The target was Cyclin-P2-1 from Oryza sativa subsp. japonica.

Target sequence: MASTELASDVYALPCGDDGTTALSTPVVVSVLASLLERHIARNERDQAAAADGEAARRARAFDSGTVLDMSLHAFLERFSRYANVSPQVYVVAYAYLDRLRRGDGVRVVSANAQRLLTTAILVASKFVEDRNYKNSYFAAVGGLTAAELSSLELDFLFLMQFRLNVSVSVFQSYCRHLEREVSYGGGYQVERCLKKALVCSGEAQAQQRQAASAAAQ

Starting minibinder: MSIFSLFSRNPEDAEYFARAFERLARDAKRKGASEEEVDQRIRSFVRYFRRDRRTSDEEAFEILRKLYDELA

Modelled complex:
């Protein structure tokens, strides 16, 4: 039995360990943005499914008076560009949001997307990676105040009931889900990048990417 | 108080962690969480918040597990 499902090493895919994962960051951001846009549109049409109880109360903390002033793709890309968020973190953040949707009826909508996504990515980053930026820096990347993000961090942890582990098999299942979404609904560029990442293997490619990733760190 | 200073050398962090852990414990007891679920939550708390390596993750878990058991 895996005693913990923690640390970034657990979430590295067999095809390349770190920088050579099957899902590169640009591809993950594009696919996730497309998926979330569809989820938001569906959730806003489906108003009859309002959650009730404690989870609904905790989820209301993520409601804001404003919606994003940029595309979801541009917003998510900010975390990769400015906070060095890896593709594994995006996948884990998505897994958290999917768990909240399935288990507690907490759905991403325009009114909560900024706060929910920023917080989910922060929590996934802190739980999965050894490097963590201060909340104030992460808040700036997500367009939130430091105080706001620190409060949302706690609200998110309790909303998740501290169930932050994502097993390797579950992580891989989400990766396959994202691959499928590229194949059926993605643009040709996104699909090509995912297919290249999935075919990518061999020790030379992994060694080159590992060396480049370490140097960039 | 002093046990949460083992998680970070920043005193403001220790206060934050103490409040977060008290809230975790109260929530788990109120919901009647199983022993396995309590252990999982405390391990996640340790993994998420502990950045100071003066203790191991397992040592921090044991300390917090004892604290949890002593709370009403």
């Amino acid at each position: 039995m895996a005693s913990t499902e923690l640390a970034s090493d657990v979430y590295a895919l067999p095809c390349g360990d770190d920088g050579t994962t099957a899902l590169s960051t640009p591809v993950v951001v594009s696919v996730l943005a497309s998926l979330l846009e569809r989820h938001i549109a569906r959730n806003e049409r489906d108003q009859a499914a309002a959650a009730d109880g404690e989870a609904a109360r905790r989820a209301r903390a993520f409601d804001s008076g404003t919606v994003l002033d940029m595309s979801l793709h541009a917003f998510l890309e900010r975390f990769s560009r400015y906070a060095n968020v890896s593709p594994q973190v995006y996948v884990v953040a998505y897994a958290y949001l999917d768990r909240l949707r399935r288990g507690d009826g907490v759905r991403v909508v325009s009114a909560n997307a900024q706060r929910l996504l920023t917080t989910a990515i922060l929590v996934a980053s802190k739980f999965v990676e050894d490097r963590n930026y201060k909340n104030s820096y992460f808040a700036a990347v997500g367009g939130l105040t430091a105080a706001e993000l620190s409060s949302l961090e706690l609200d998110f942890l309790f909303l998740m009931q501290f169930r932050l582990n994502v097993s390797v098999s579950v992580f891989q299942s989400y990766c396959r889900h994202l691959e499928r979404e590229v194949s059926y609904g993605g643009g040709y560029q996104v699909e090509r990048c995912l297919k290249k990442a999935l075919v990518c293997s061999g020790e030379a490619q992994a060694q080159q990417r590992q060396a480049a990733s370490a140097a960039a760190q | 108080m002093s046990i949460f200073s083992l998680f970070s050398r920043n005193p403001e962090d220790a206060e934050y962690f103490a409040r977060a852990f008290e809230r975790l414990a109260r929530d788990a007891k109120r919901k009647g969480a199983s022993e396995e679920e309590v252990d999982q939550r405390i391990r996640s708390f340790v993994r998420y918040f502990r950045r100071d390596r003066r203790t191991s993750d397992e040592e921090a878990f044991e300390i917090l597990r004892k604290l949890y058991d002593e709370l009403a």

All structures, and all judgments of whether a substitution helped, hurt or preserved binding, were computed rather than measured.

## Candidate 1

Gln40Phe, in the binder's helix 3, replaced a glutamine that hydrogen-bonded to the target's Phe162 backbone and lay against its Arg163. The substitution left predicted binding essentially unchanged. The ring kept the Arg163 contact without the hydrogen bond, suggesting that bond was dispensable. The starting design remained the template.

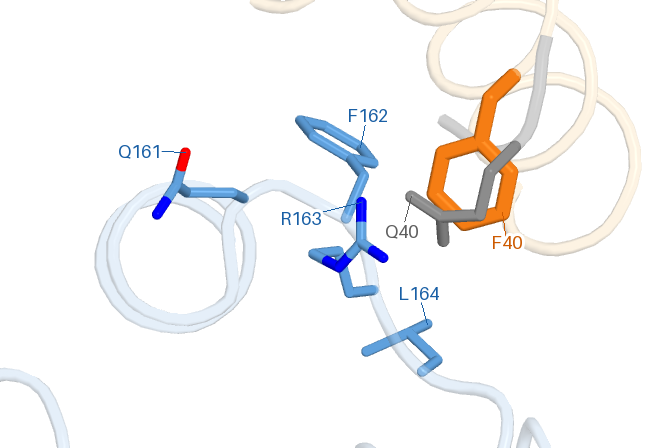
Gln40Phe, with the old side chain gray, the new one orange, and target residues including Phe162 and Arg163 blue. Each close-up shows one of several predicted models, with close polar atoms joined by dashes; a bond that most other predictions lack is treated as absent in the text.

## Candidate 2

Tyr16Met, Glu37Tyr, Gln40Trp and Arg51Lys came together. On the target, the tyrosine had touched Ser150, Glu153 and Leu154; the glutamate, Arg163; the glutamine, Phe162 and Arg163; and the arginine, Lys126 and Asn132. On this prediction, the set made binding weaker. Met16 lacked the tyrosine's hydrogen bonds, Tyr37 lost a salt bridge and the binder shifted, perhaps outweighing Lys51's new bridge to target Asp130.

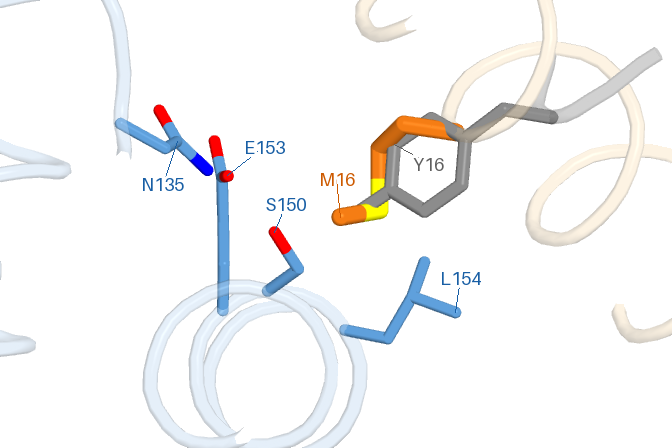
Tyr16Met beside target Ser150, Glu153 and Leu154.

## Candidate 3

Ser44Val removed a helix 3 hydroxyl that hydrogen-bonded to the target's Phe162 backbone. With valine in place, the modelled binder outbound the template and took its place. Valine nestled against target Phe162 and Leu164, so added nonpolar contact probably repaid the lost bond.

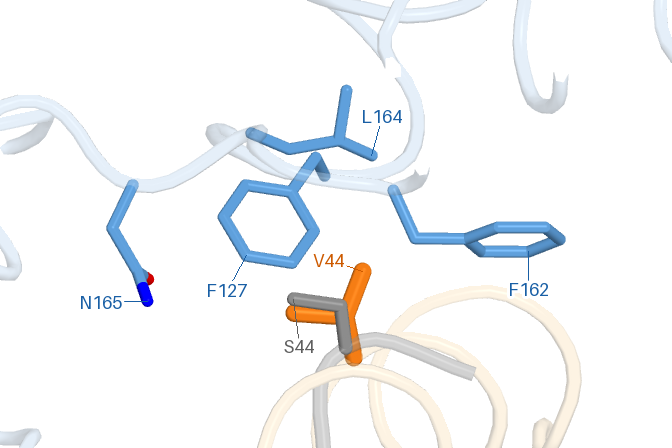
Ser44Val beside target Phe162 and Leu164.

## Candidate 4

Arg9Ser and Asp57Glu altered residues off the interface, Tyr16Glu removed the ring beside target Leu154, and Val44Ser reverted the new valine. Basically, the set left predicted binding as it was. Glu16 made no steady contact, but Ser44 recovered its hydrogen bond and Arg41 bonded to target Gln161, possibly compensating.

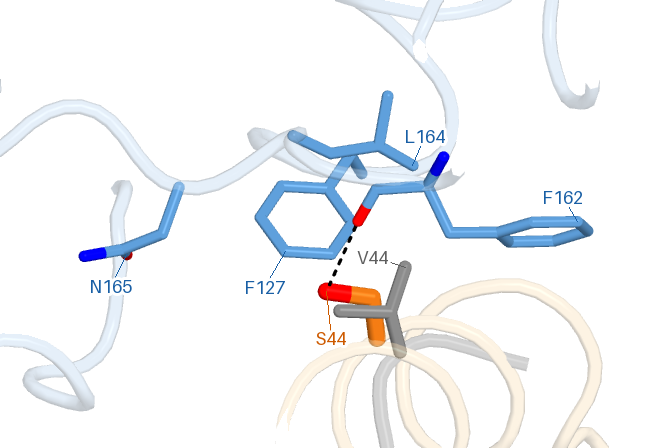
Val44Ser near target Phe162 and Leu164.

## Candidate 5

Tyr16Glu and Val44Ser removed the same tyrosine and valine contacts, now alongside Thr55Ile at a noncontacting loop position. Computed affinity registered as about level. Glu16 again disengaged while Ser44 bonded to target Phe162, suggesting the binder could manage without Tyr16.

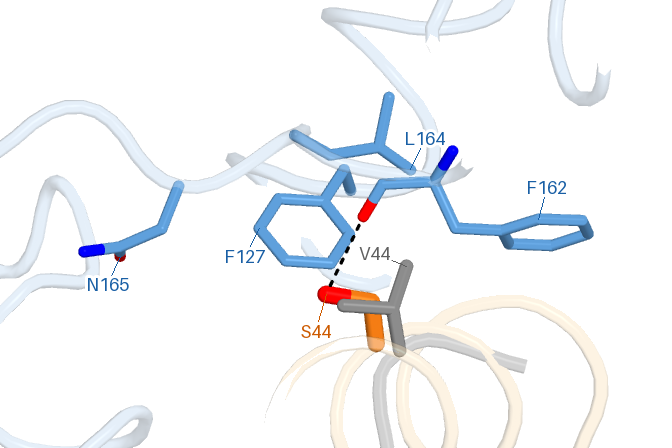
Val44Ser near target Phe127 and Phe162.

## Candidate 6

Arg23Glu reversed a helix 2 charge that paired with target Asp155, over Phe158 and uncomfortably near Arg58. Predicted binding stayed level. Glu23 kept the ring contact and paired with target Arg58 but approached Glu54, apparently exchanging one attraction and repulsion for another.

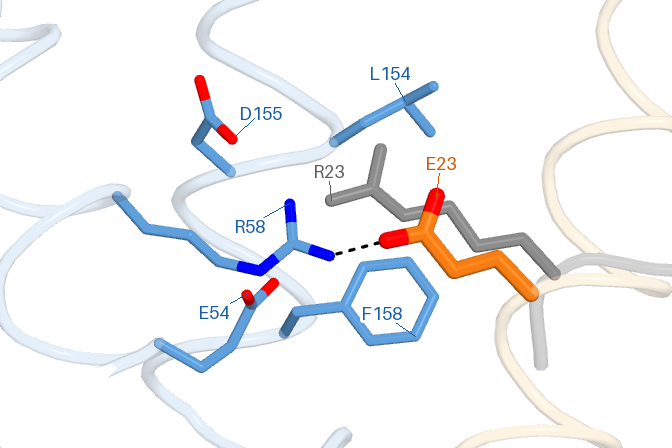
Arg23Glu among target Glu54, Arg58, Asp155 and Phe158.

## Candidate 7

Tyr16Glu and Val44Ser returned with Pro11Glu, off the interface, and Asp27Glu, whose aspartate had bridged to target Arg58. Together they left expected binding about unchanged. The longer Glu27 kept that bridge and reached target Phe158, perhaps offsetting salt bridges lost nearby.

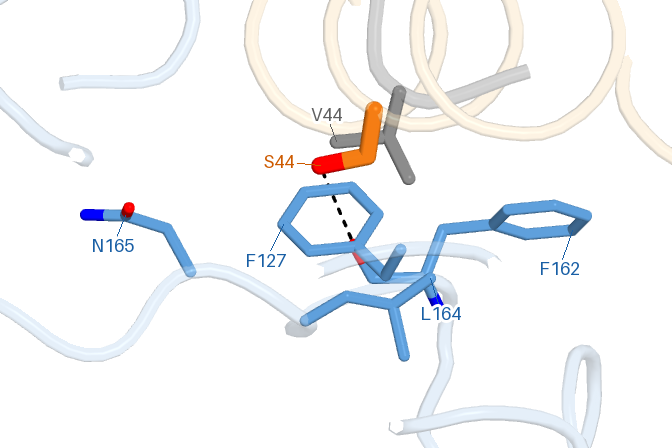
Val44Ser alongside target Phe162 and Leu164.

## Candidate 8

Leu24Gln, Tyr48Phe and Arg51Phe were combined. On the target, the leucine had covered Phe158 and Phe162, and the arginine had paired with Asp130. The tyrosine had sat among Val123, Lys126, Phe127 and Leu157, hydrogen-bonding to Glu153. On this prediction, binding became far weaker. The binder shifted, Gln24 lost Phe158, Phe48 lacked the hydroxyl for Glu153, and Phe51 found no partner. Putting a polar amide on an aromatic patch plausibly hurt, though no substitution was isolated.

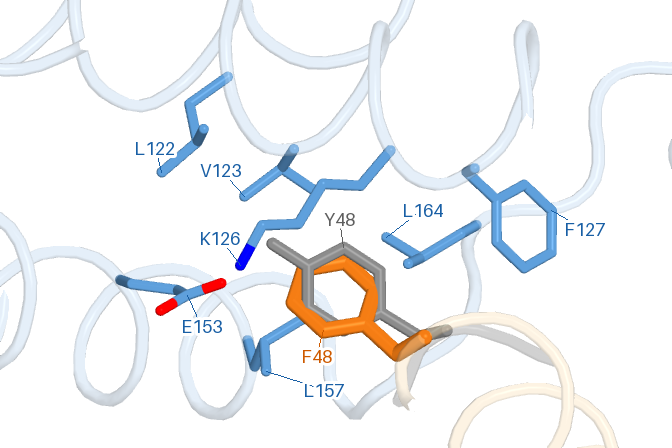
Tyr48Phe among target Val123, Lys126, Glu153 and Leu157.

## Candidate 9

Lys31Asp, Val44Ser and Arg51Phe changed residues near target Arg58, Phe162 and Asp130, respectively. With these in place, the modelled binder appeared to match the template. Asp31 only grazed target Gln161, while Phe51 leaned on Lys126 and Asn132. Arg51Phe alone therefore seemed unlikely to explain the previous drop.

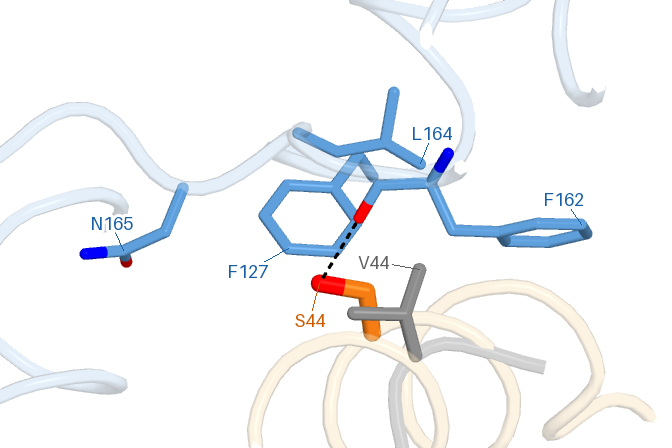
Val44Ser amid target Phe127, Phe162 and Leu164.

## Candidate 10

Tyr16Trp and Tyr48Thr replaced both tyrosines bonded to target Glu153, Glu37His changed a marginal contact, and Arg51Tyr removed a bridge to target Asp130. The net effect was to leave predicted binding as it was. The binder shifted, with His37 bonding to target Arg163 and Tyr51 meeting target Tyr133. Thr48 touched target Leu157 and bonded through its backbone to Lys126. These contacts may have covered for the missing ring.

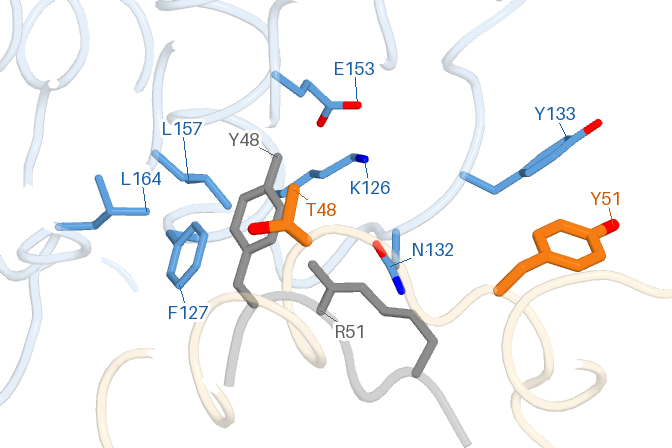
Tyr48Thr and Arg51Tyr with target Lys126, Tyr133 and Leu157.

## Candidate 11

Arg23Gln, Val44Ser, Arg47His and Arg51Phe replaced partners of target Asp155, Phe162, Phe127 and Asp130, respectively. Computed affinity came out as probably lower. Gln23 hydrogen-bonded to target Arg58 and His47 held on to Phe127, so lost salt bridges were a possible cause.

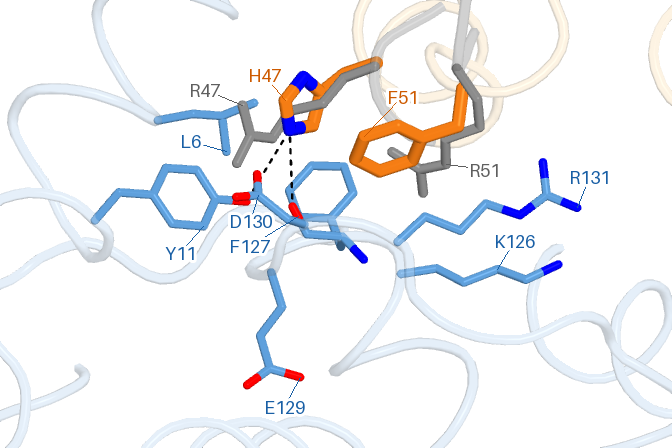
Arg47His and Arg51Phe with target Tyr11, Phe127 and Asp130.

## Candidate 12

Arg23Glu and Arg53Leu removed bridges to target Asp155 and Asp130, while Arg41Gln and Val44Ser changed neighbors of target Phe162. Predicted binding held steady. Leu53 disengaged, but Glu23 paired with target Arg58 and Gln41 bonded to the target's Gln161 backbone, which may have balanced the losses.

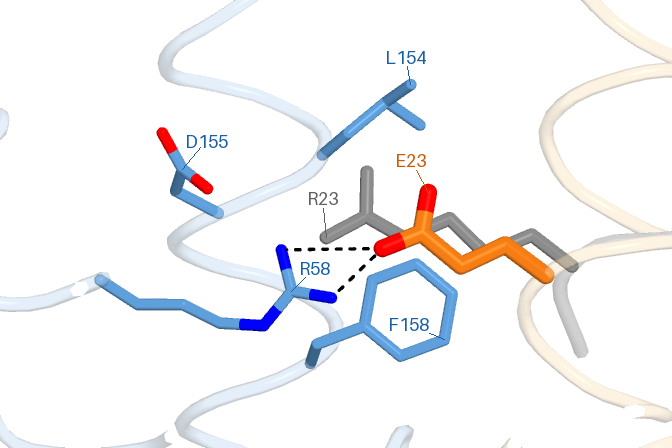
Arg23Glu near target Arg58, Asp155 and Phe158.

## Candidate 13

Ala20Ile enlarged a helix 2 residue touching target Leu154. It came with Val44Ser beside target Phe162, Arg51His at a bridge to target Asp130, and the noncontacting Asp57Glu. The set strengthened predicted binding and became the template. Ile20 spanned target Leu154 and Phe158, Ser44 regained its hydrogen bond while still touching target Leu164, and His51 merely brushed target Asn132. Fuller hydrophobic coverage by Ile20 was a plausible reason, though it was not tested alone.

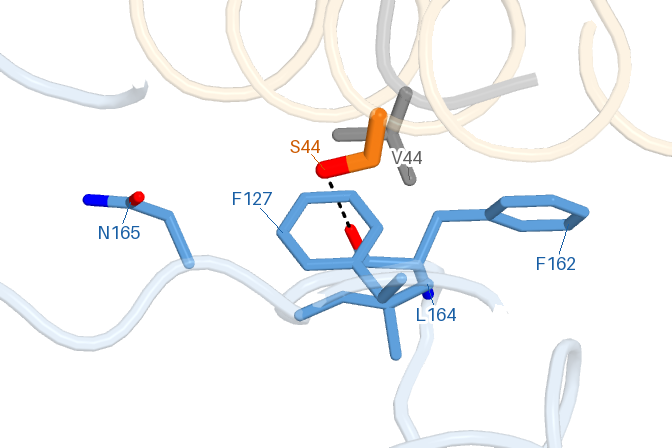
Val44Ser next to target Phe162 and Leu164.

## Candidate 14

Ser5Glu, off the interface, joined Tyr16Arg, Arg23Glu and Arg41Gln, at residues touching target Leu154, Phe158 and Gln161, respectively. On this prediction, binding was little different. Arg16 paired with target Glu153 and Glu23 with target Arg58, but the binder's Asp27 and Lys31 lost their bridges, apparently an even trade.

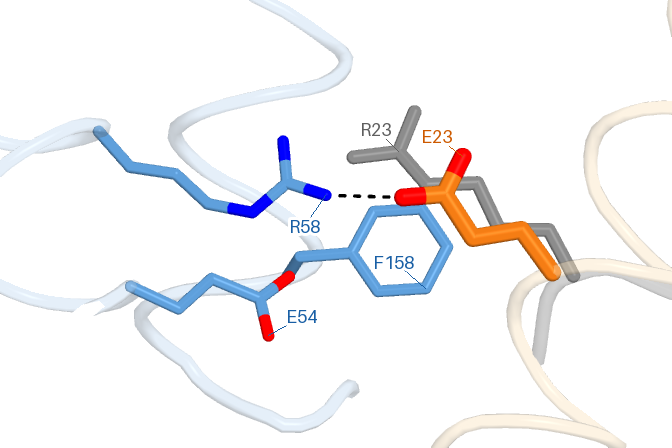
Arg23Glu with target Glu54, Arg58 and Phe158.

## Candidate 15

Arg41His, Arg47Met and Tyr48Val replaced helix 3 residues hydrogen-bonded to target Gln161, Phe127 and Glu153, respectively. With these in place, the binder was predicted to fall far short of the template. It could not be placed reliably, so its new contacts were unknown. Disturbing several anchors at once may have left nothing to compensate.

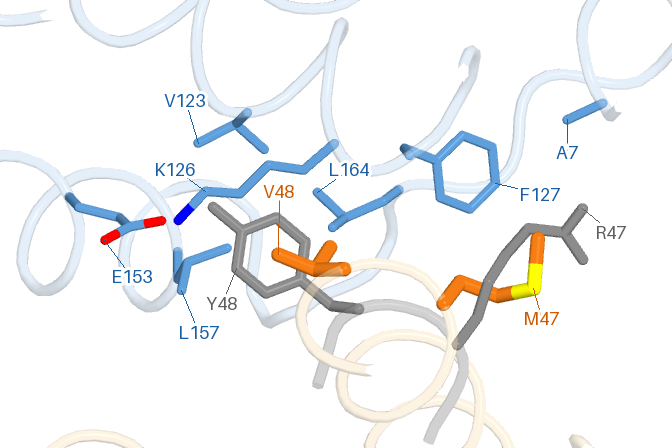
Tyr48Val and Arg47Met with target Phe127, Glu153 and Leu157.

## Candidate 16

Arg41Met and Phe45Asn changed residues resting against target Phe162, and His51Ser changed one skimming target Asn132. What they did, basically, was cut predicted binding sharply. Asn45 and Ser51 made hydrogen bonds, but Met41 scarcely reached Phe162, and the binder shifted, pulling Ile20 off target Leu154 and Phe158. Losing the Phe45 ring may have undermined the hydrophobic seating of both helices.

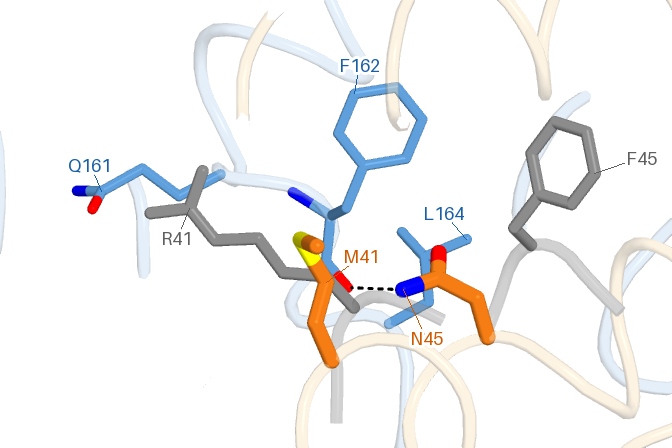
Phe45Asn and Arg41Met with target Gln161, Phe162 and Leu164.

## Candidate 17

Ala33Val enlarged a loop residue with no steady target contact. Computed affinity read as flat. Valine made no contact either, presumably lying too far away to matter.

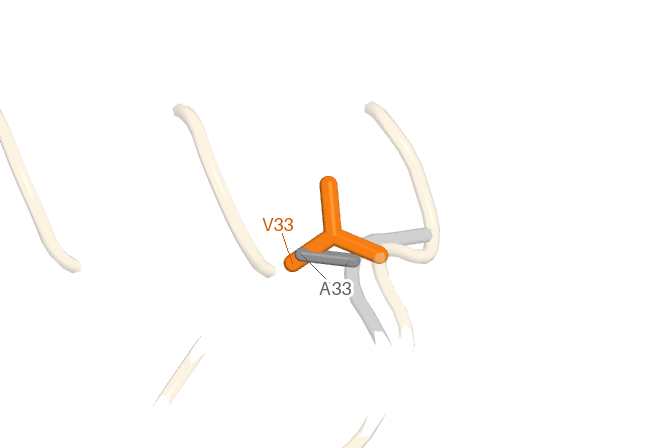
Ala33Val, with no target residue close enough to draw.

## Candidate 18

Glu22Arg reversed a helix 2 charge that had no target partner. Expected binding stayed level. Arginine also found none, suggesting that charge here mattered little.

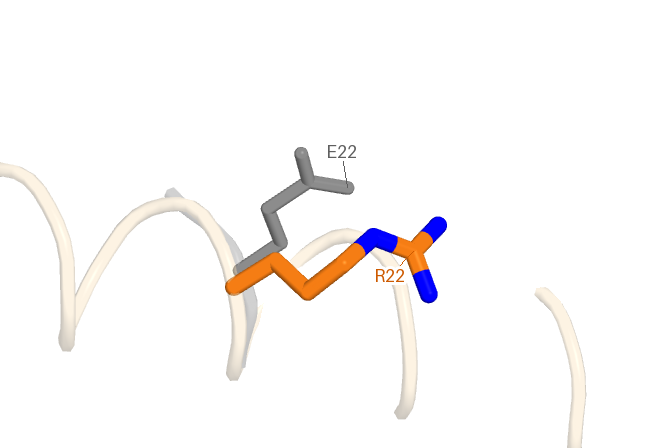
Glu22Arg, with no target residue near enough to show.

## Candidate 19

Glu35Asp and Thr55Val altered noncontacting residues, while Arg47His replaced an arginine that lay against target Phe127 and bonded to its backbone. The set strengthened predicted binding and became the template. His47 preserved both interactions, and Asp35 and Val55 stayed off the target. The binder's Arg50 newly engaged target Asp130 and the Lys126 and Glu129 backbones. That may have helped, since the substituted residues' own contacts did not explain the gain.

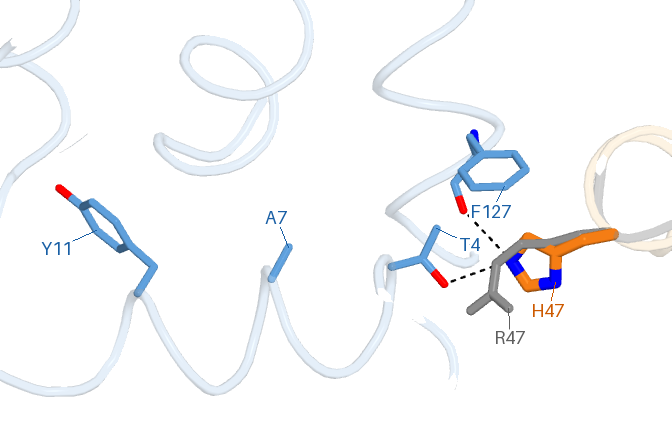
Arg47His near target Tyr11 and Phe127.

## What the target wanted

Candidate 19 was the best overall and was predicted to bind far better than the start. It carried Ala20Ile, Glu35Asp, Arg47His, Arg51His, Thr55Val and Asp57Glu.

Final sequence: MSIFSLFSRNPEDAEYFARIFERLARDAKRKGASDEEVDQRIRSFVHYFRHDRRVSEEEAFEILRKLYDELA

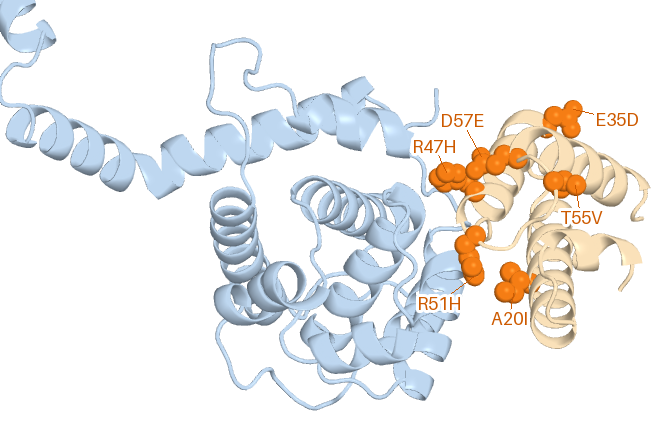
The final complex, with the target pale blue, the binder pale orange and side chains differing from the start as orange spheres.

The predictions favored hydrophobic side chains at binder positions 20, 24 and 45, covering target Leu154, Phe158 and Phe162. Around that patch they favored hydrogen-bond donors: Arg41 for target Gln161, histidine or arginine at 47 for the target's Phe127 backbone, and Arg50 for the region around target Asp130. Position 44 suited a small residue, either serine or valine. Tyr48 supplied both broad nonpolar contact and a bond to target Glu153, although threonine was tolerated in one shifted arrangement.

Reshuffling charges near target Glu54 and Arg58 brought no predicted gain, and binder positions 16 and 51 accepted varied side chains. The predictions most disfavored combinations that made position 24 or 45 polar, or that replaced 41, 47 and 48 together.